Changing a nanobody against a heavy-metal-associated domain-containing protein

The target, a heavy-metal-associated domain-containing protein from Bacteroidota: MRCLFFILLASSCSLGYCQKNKFDTLFIQTSALCQDCKQRIESSLNNQRGVKYAELDLDTKVAICVYRPAKNTASCLRLAVAKVGYDADDVKAYPEAVLLLPKCCQPGGH

The starting nanobody, numbered sequentially along its chain: EVQLVESGGGVVQPGGSLRLSCVASRITLSKRVMAWYRQTPGNQRDWLATILKSGKIIYADSVKGRFTVSRDNAKNTVYLQMNSLRPEDTALYYCRDETTKYWGQGTLVTVSS

Here is the predicted structure of the unmutated complex.
């Protein structure tokens, strides 16, 4: 569960190999239930390194994340969602984070 | 079998403007995440902008303020309005459906004096 990225690439661009403008789009299926869930997931993703913008579609529960693959990974972005209490594709929500959610955002909640 | 056709490219003087079109078939653009890219000779394709299903548009820093994306759902078309064009904007321009990640043939923009 390591999402640390060591910056050992101080001279990477000097090799003529630079990916500063390379972005990709990740789709993450989540367990979001309500508008508050949407806001929590979006806040978590938008605070991740290399994320340009993230938005969750409540109708499909899919989060869309535009990010720089040189600065982050799909696995770490899924973990960011799991750490705030929501399933993210095959990554299960952290149980301790689920317990901190408002009851309406927990499984079976009102 | 998504079909995306880019058009509107051409030759323009520095400081000029062009509007590119991306017409889709077999998909509904309002239900897709669409993006514009460009490619110069010898380089990888550069991301320019993305329009989300919600209509939110995200721009690359290199084109923010000069390029504008819009969508006409009735025509199933996404546009790229390019203003204040510079010679370094000369490239082959592509739109892409980010779900399928398919590339069309693109439309060529040449900025030269």
């Amino acid at each position: 569960m390591r999402c640390l990225f060591f910056i050992l690439l101080a001279s990477s661009c000097s090799l003529g190999y630079c990916q500063k403008n390379k972005f990709d789009t990740l789709f993450i299926q989540t367990s979001a239930l309500c508008q508050d869930c949407k806001q929590r997931i979006e806040s978590s993703l938008n605070n991740q390194r290399g994320v340009k913008y993230a938005e969750l579609d409540l109708d499909t529960k899919v989060a869309i994340c535009v990010y720089r693959p040189a600065k982050n990974t799909a696995s770490c972005l899924r973990l960011a969602v799991a750490k705030v209490g929501y399933d993210a594709d095959d990554v299960k929500a952290y149980p301790e984070a689920v317990l901190l959610l408002p009851k309406c955002c927990q499984p079976g909640g009102h | 079998e998504v079909q995306l056709v880019e058009s509107g490219g051409g030759v323009v003087q520095p400081g000029g403007s062009l509007r590119l079109s991306c017409v889709a078939s077999r998909i509904t653009l309002s239900k897709r995440v669409m993006a514009w890219y460009r490619q110069t000779p010898g380089n990888q394709r550069d991301w320019l902008a993305t329009i989300l299903k919600s209509g939110k548009i995200i721009y690359a820093d290199s084109v923010k303020g000069r390029f504008t994306v819009s969508r006409d759902n009735a025509k199933n078309t996404v546009y790229l309005q390019m203003n204040s064009l510079r010679p370094e904007d000369t490239a082959l321009y592509y739109c892409r459906d980010e779900t399928t990640k398919y590339w069309g043939q693109g439309t060529l923009v040449t900025v030269s004096s």

All structures and binding outcomes here are computed predictions, and none has been measured.

1. Q: The starting nanobody is the baseline. Its I58, in CDR2, rests against target K52 and Y53, while E98, in CDR3, only grazes target T25 and F27. What follows from I58->L with E98->N? A: Predicted affinity is lower, so the baseline stays. The model cannot place the variant reliably, leaving no new contacts to read. Moving the side chain's branch point at 58 may spoil the fit, but shortening and neutralizing 98 could also be responsible.

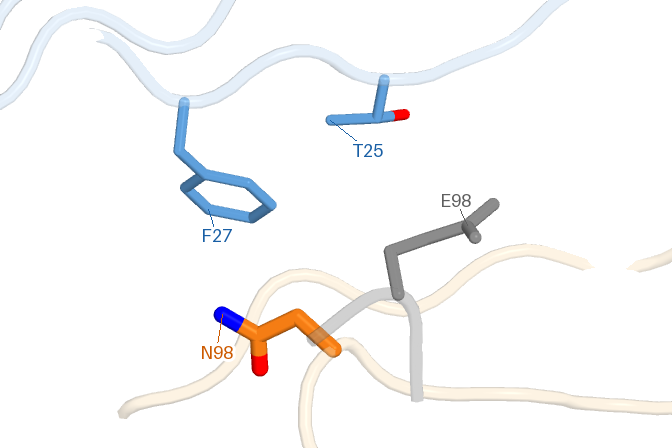
E98->N near target T25 and F27, overlaid on the baseline's pose, with the old side chain gray, the new one orange and target residues blue. The close-ups each come from a single predicted structure, whose polar contacts are dashed; some don't hold up in repeat predictions, and the text doesn't count them.

2. Q: Binder K101, in CDR3, forms a salt bridge with target D24. What if K101->G accompanies I58->F, beside target K52 and Y53? A: By the model, this variant is much less likely to bind, and it is set aside. Its position on the target is uncertain. Glycine cannot make the salt bridge, and a phenyl ring may be too bulky at 58.

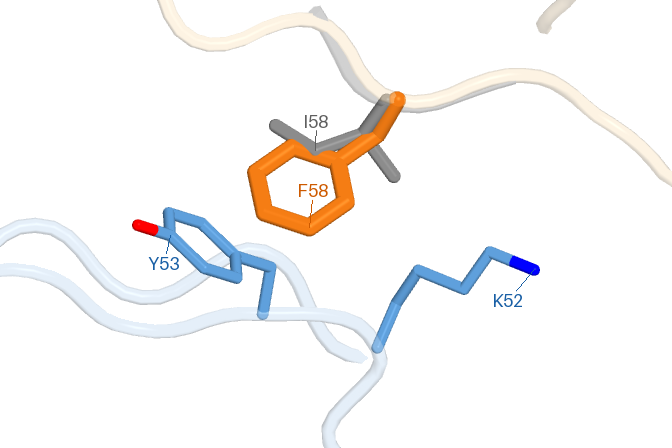
I58->F beside target K52 and Y53, overlaid on the baseline's pose.

3. Q: In CDR2, binder S54 hydrogen-bonds to target E55. How does S54->N fare on its own? A: It has lower predicted affinity and no dependable pose, so serine stays. Asparagine can also donate a hydrogen bond, which suggests that polarity is not enough here. The short reach of serine's hydroxyl may be what suits E55.

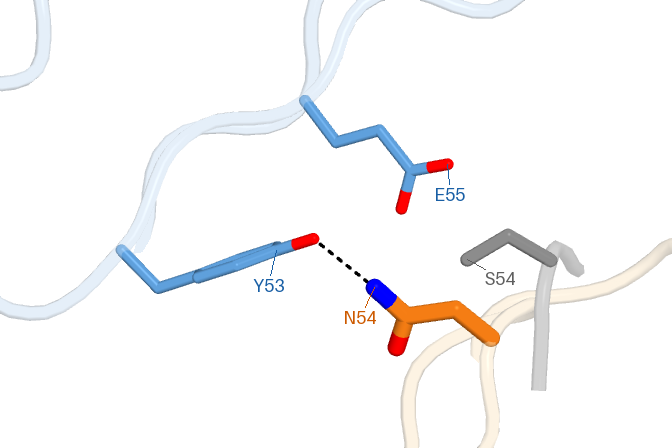
S54->N with target Y53 and E55.

4. Q: Binder L52, also in CDR2, lies against target Y53, E55 and I64, and I58 against target K52 and Y53. What do L52->Y and I58->L do together? A: Predicted affinity is far lower, and neither is kept. No clear arrangement emerges. Tyrosine might push its hydroxyl into a partly nonpolar patch, though leucine at 58 has now appeared in two weaker variants and may contribute.

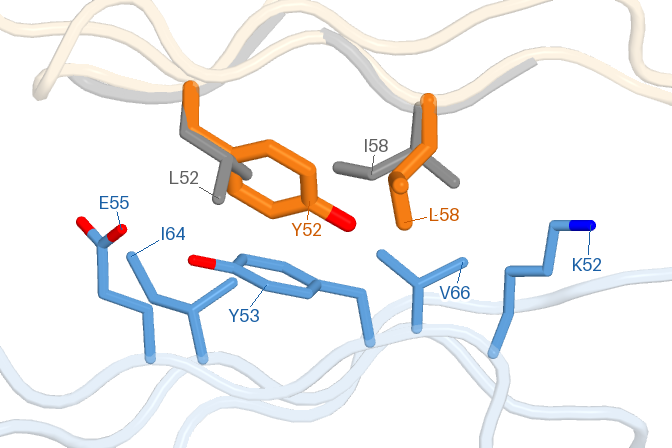
L52->Y and I58->L among target K52, Y53, E55, I64 and V66, overlaid on the baseline's pose.

5. Q: Binder V33, in CDR1, touches target F27 and I64, and T99, in CDR3, just brushes F27. What comes of enlarging both, with V33->I and T99->Y? A: The model finds binding much less likely, and the baseline holds. It offers no trustworthy complex. Both changes add bulk near the same target ring, so crowding is a plausible cause.

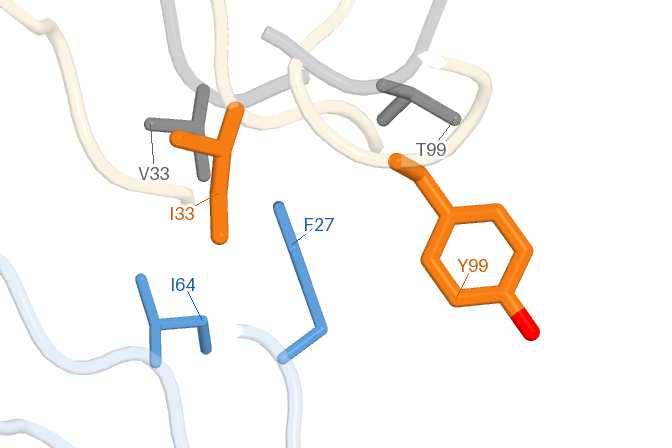
V33->I and T99->Y with target F27 and I64.

6. Q: In the binder's CDR2, T50 hardly reaches target V66, and K56 leans on target Y53. What about T50->W with K56->Y? A: This pair is dropped, with much lower predicted affinity and an unresolved pose. A light contact need not mean there is room for tryptophan. Losing the flexible lysine beside Y53 could matter too.

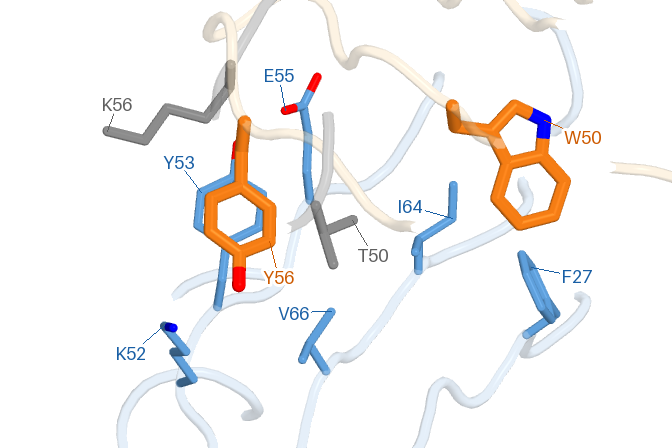
K56->Y and T50->W with target F27, K52, Y53, E55, I64 and V66.

7. Q: Binder Y59, in CDR2, makes only faint contact with target K52, while K101 pairs with target D24. Where do Y59->R and K101->Y lead? A: They lead to a variant far less likely to bind, by the model, and the baseline is unchanged. With no reliable pose, the chemistry is only suggestive: one change removes the positive partner of D24, and the other puts a positive charge near the target's lysine.

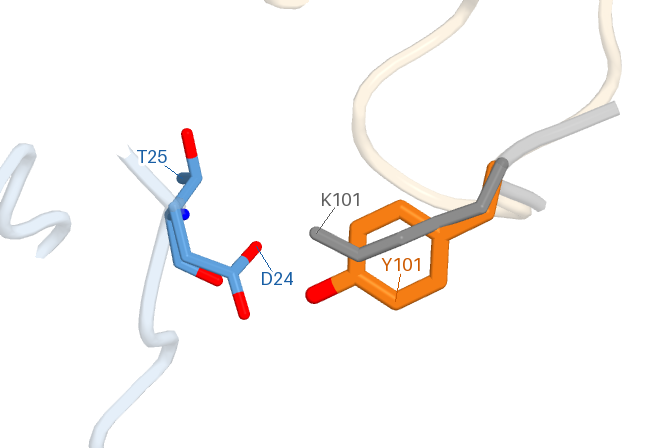
K101->Y near target D24 and T25, overlaid on the baseline's pose.

8. Q: Binder V33 meets target F27 and I64, and L52 meets target Y53, E55 and I64. What is the effect of V33->L with L52->H? A: Predicted affinity is much lower, the docking is uncertain, and both changes are discarded. Histidine may be too polar a neighbor for I64, or leucine too large at 33.

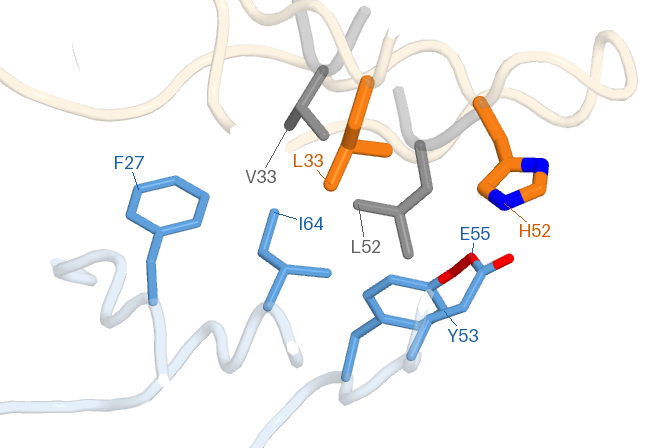
L52->H and V33->L with target F27, Y53, E55 and I64.

9. Q: What happens with L52->I alone, which rearranges the same atoms at the binder position touching target Y53, E55 and I64? A: Predicted affinity is higher, and this variant becomes the baseline. I52 stays against E55 and I64 but no longer packs against Y53, and binder E98 now sits close to the like charge of target D24. Those contacts do not explain the gain, although branching nearer the backbone may give a better fit.

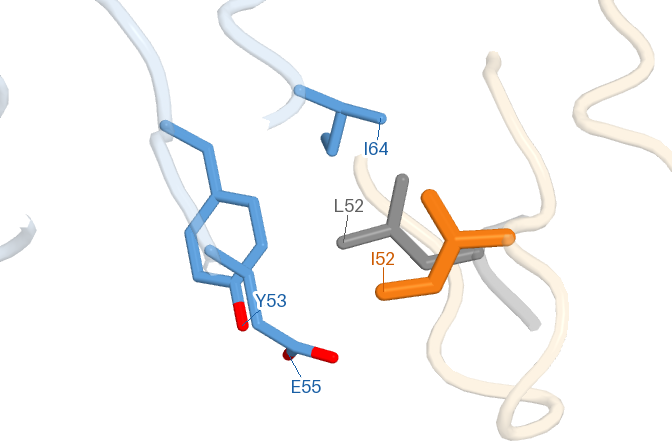
L52->I with target Y53, E55 and I64.

10. Q: In this baseline, binder V33 rests on target F27, and I52 on target E55 and I64. How do V33->I and I52->P compare? A: Binding is far less likely, by the model, which settles on no pose, so the baseline remains. Proline removes a backbone NH and could distort CDR2. Isoleucine at 33 is again part of a weaker pair, without having been tested alone.

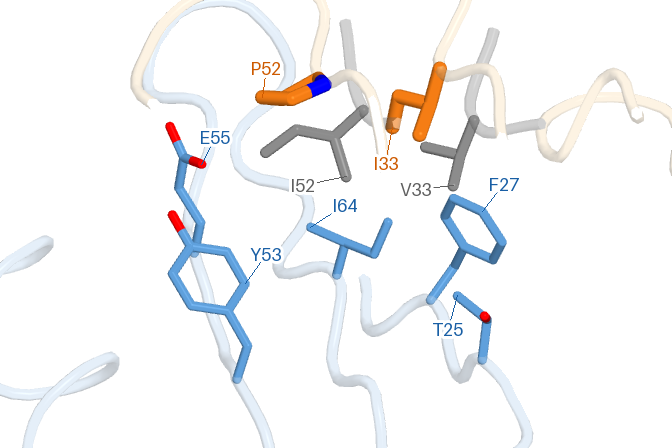
V33->I and I52->P with target T25, F27, Y53, E55 and I64.

11. Q: Binder I58 lies on target K52 and Y53. Binder K101 has its salt bridge to target D24, plus a hydrogen bond to the backbone of target T25. What do I58->V and K101->R bring? A: The pair gives higher predicted affinity, and both pass into the baseline. V58 and R101 keep their predecessors' contacts. The backbone of binder Y59 gains a hydrogen bond to target K52, and the unfavorable approach of binder E98 to D24 disappears. The smaller valine may let CDR2 settle closer, but arginine could equally deserve the credit.

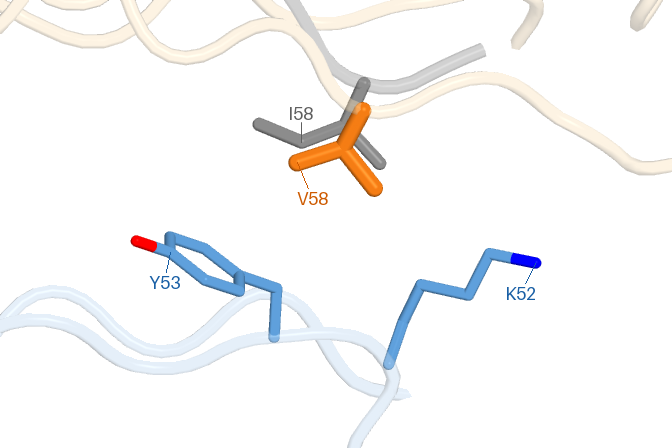
I58->V with target K52 and Y53.

12. Q: Binder I52 now contacts target Y53 and I64, and S54 still hydrogen-bonds to target E55. What results from I52->L with S54->I? A: Predicted affinity is far lower, with no credible pose, and the baseline stands. Returning to leucine undoes an earlier gain. Isoleucine at 54 probably adds to the cost by offering a carboxylate only hydrocarbon in place of a hydroxyl.

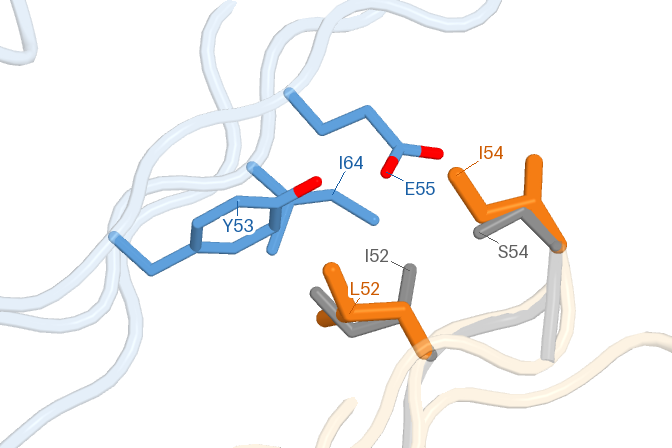
I52->L and S54->I with target Y53, E55 and I64, overlaid on the baseline's pose.

13. Q: Binder V33 sits against target F27 and I64, and V58 against target K52 and Y53. How does the model treat V33->L with V58->F? A: It rates the variant much less likely to bind and cannot position it firmly, so both valines stay. Each substitution has already appeared in another weaker pair, which hints that these sites have little spare room.

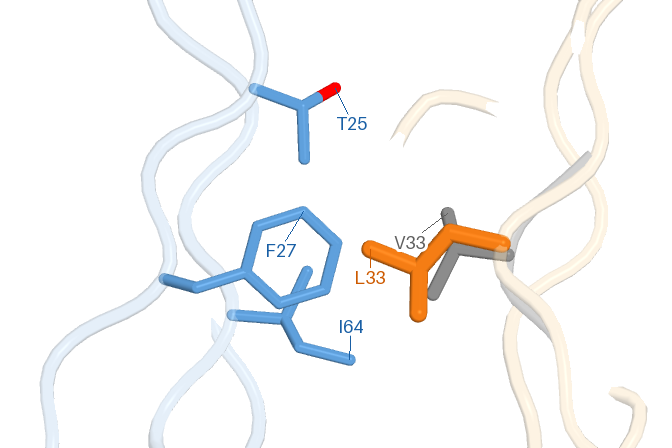
V33->L with target T25, F27 and I64, overlaid on the baseline's pose.

14. Q: Binder I52 touches target Y53 and I64, while E98 now packs against target T25 and F27. What happens with I52->F and E98->Q? A: Predicted affinity is much higher, making this the new baseline, and the nanobody shifts on the target. F52 spans Y53, E55 and I64, and Q98 rests on F27. Binder K53 gains a backbone hydrogen bond to target E55, packing against D57 and a salt bridge to D59. In exchange, binder V33 leaves F27, and the salt bridges from binder D61 to target K52 and from binder R101 to target D24 are lost. The ring may cover its patch more fully, while glutamine removes a negative charge from the vicinity of D24. Their separate effects are unknown.

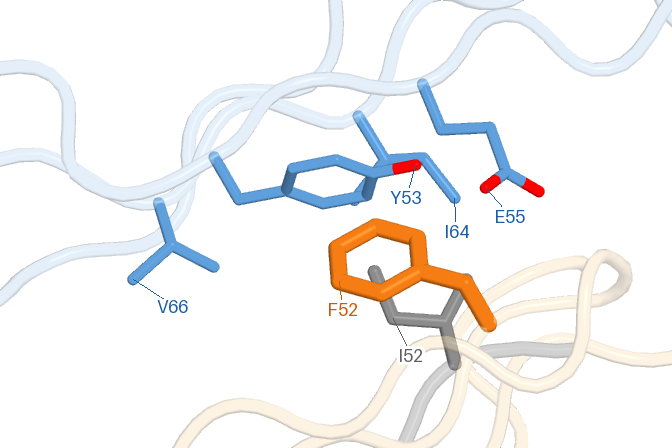
I52->F with target Y53, E55, I64 and V66.

15. Q: With binder F52 on target Y53, E55 and I64, and R101 now against target F27, what follows from F52->K and R101->K? A: The variant is far less likely to bind, by the model, and is not kept. No convincing pose forms. Lysine at 52 might in principle pair with E55, but it gives up a broad nonpolar face. At 101, it lacks the flat guanidinium group that can suit an aromatic neighbor.

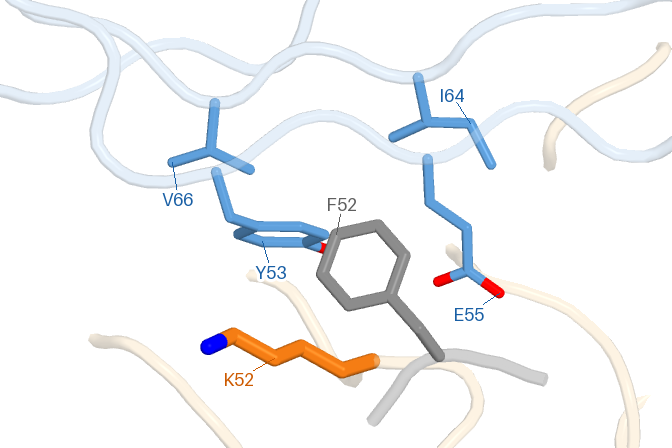
F52->K with target Y53, E55, I64 and V66.

16. Q: Binder V58 lies against target K52 and Y53, and the backbone of Y59 hydrogen-bonds to that same lysine. What do V58->W and Y59->Q do? A: Much lower predicted affinity and an uncertain pose leave the baseline in place. Glutamine could still make a backbone bond, so suspicion falls more on the bulk of tryptophan, in line with the phenylalanine variants at 58. The pairing prevents a firm conclusion.

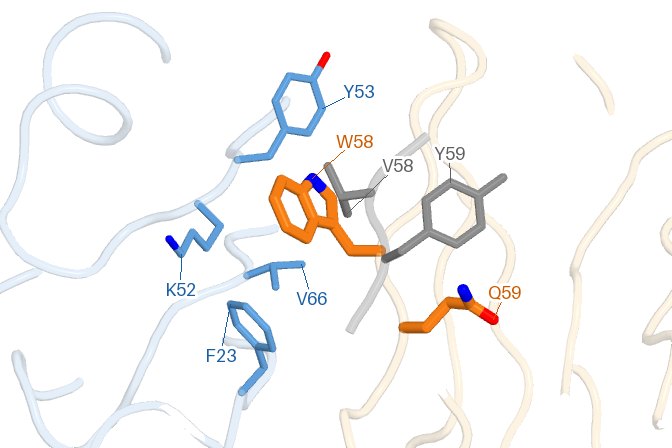
V58->W and Y59->Q with target F23, K52, Y53 and V66.

17. Q: Binder T50 skims target V66, and S54 hydrogen-bonds to target E55 through both backbone and side chain. What if they become nonpolar, with T50->I and S54->V? A: Predicted affinity is far lower, so neither carries forward. I50 reaches target T25 and binder F52 gains contact with V66, but V54 merely presses against E55, and the backbone bond from binder Y59 to target K52 is gone. The added packing apparently cannot repay the lost hydrogen bonds, which fits the other replacements of S54.

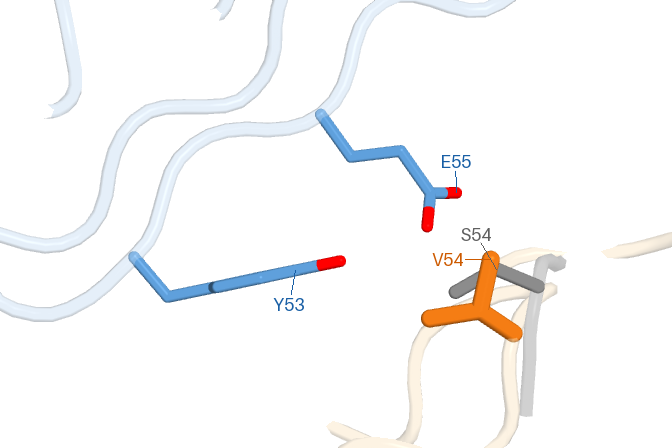
S54->V with target Y53 and E55.

18. Q: Binder V33 now touches target I64, and V58 touches target K52 and Y53. How do V33->P and V58->A fare? A: Predicted affinity is about the same, and the baseline is retained. P33 keeps the contact with I64. A58 keeps K52 but loses Y53, while binder D61 regains its salt bridge to target K52. Both sites seem to tolerate compact residues, although a gain and a loss could be cancelling.

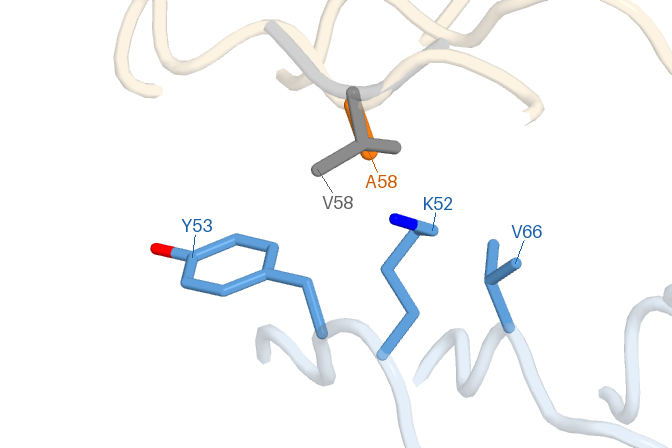
V58->A with target K52, Y53 and V66.

The best design overall is variant 14, which carries L52->F, I58->V, E98->Q and K101->R and has much higher predicted affinity than the start: EVQLVESGGGVVQPGGSLRLSCVASRITLSKRVMAWYRQTPGNQRDWLATIFKSGKIVYADSVKGRFTVSRDNAKNTVYLQMNSLRPEDTALYYCRDQTTRYWGQGTLVTVSS

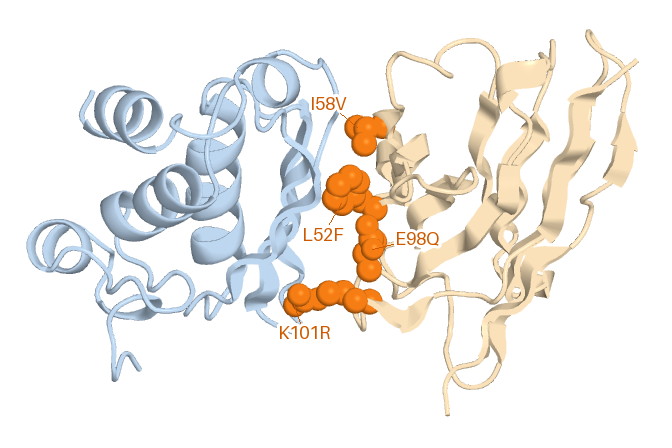
The whole final complex, with the target pale blue, the binder pale orange and side chains that differ from the start as orange spheres.

What does this target want from a binder? The predictions favor an interface carried by CDR2 along the target stretch from K52 to D59. Binder position 52 suits a nonpolar side chain over target Y53, E55 and I64, with phenylalanine the best seen, in the company of Q98. Binder K53 supplies positive charge to target D57 and D59, and S54 offers E55 a small hydroxyl. Backbone hydrogen bonds from binder 53 and 54 to target E55, and from binder 59 to target K52, help hold the loop in the model.

Around that core, the predictions favor compact residues at binder 33, against target I64, and at 58, against target K52 and Y53. Neutral Q98 and R101 rest on target F27, and binder K56 leans on target Y53. In the framework, W47 covers target F23, K52 and V66, and D61 pairs with target R68, though neither was varied.

The predictions argue most directly against replacing S54. They also disfavor variants with extra bulk at 33, 50 or 58, with tyrosine, histidine, lysine or proline at 52, or without arginine once it occupies 101. These latter warnings come from paired changes, so each is less certain on its own.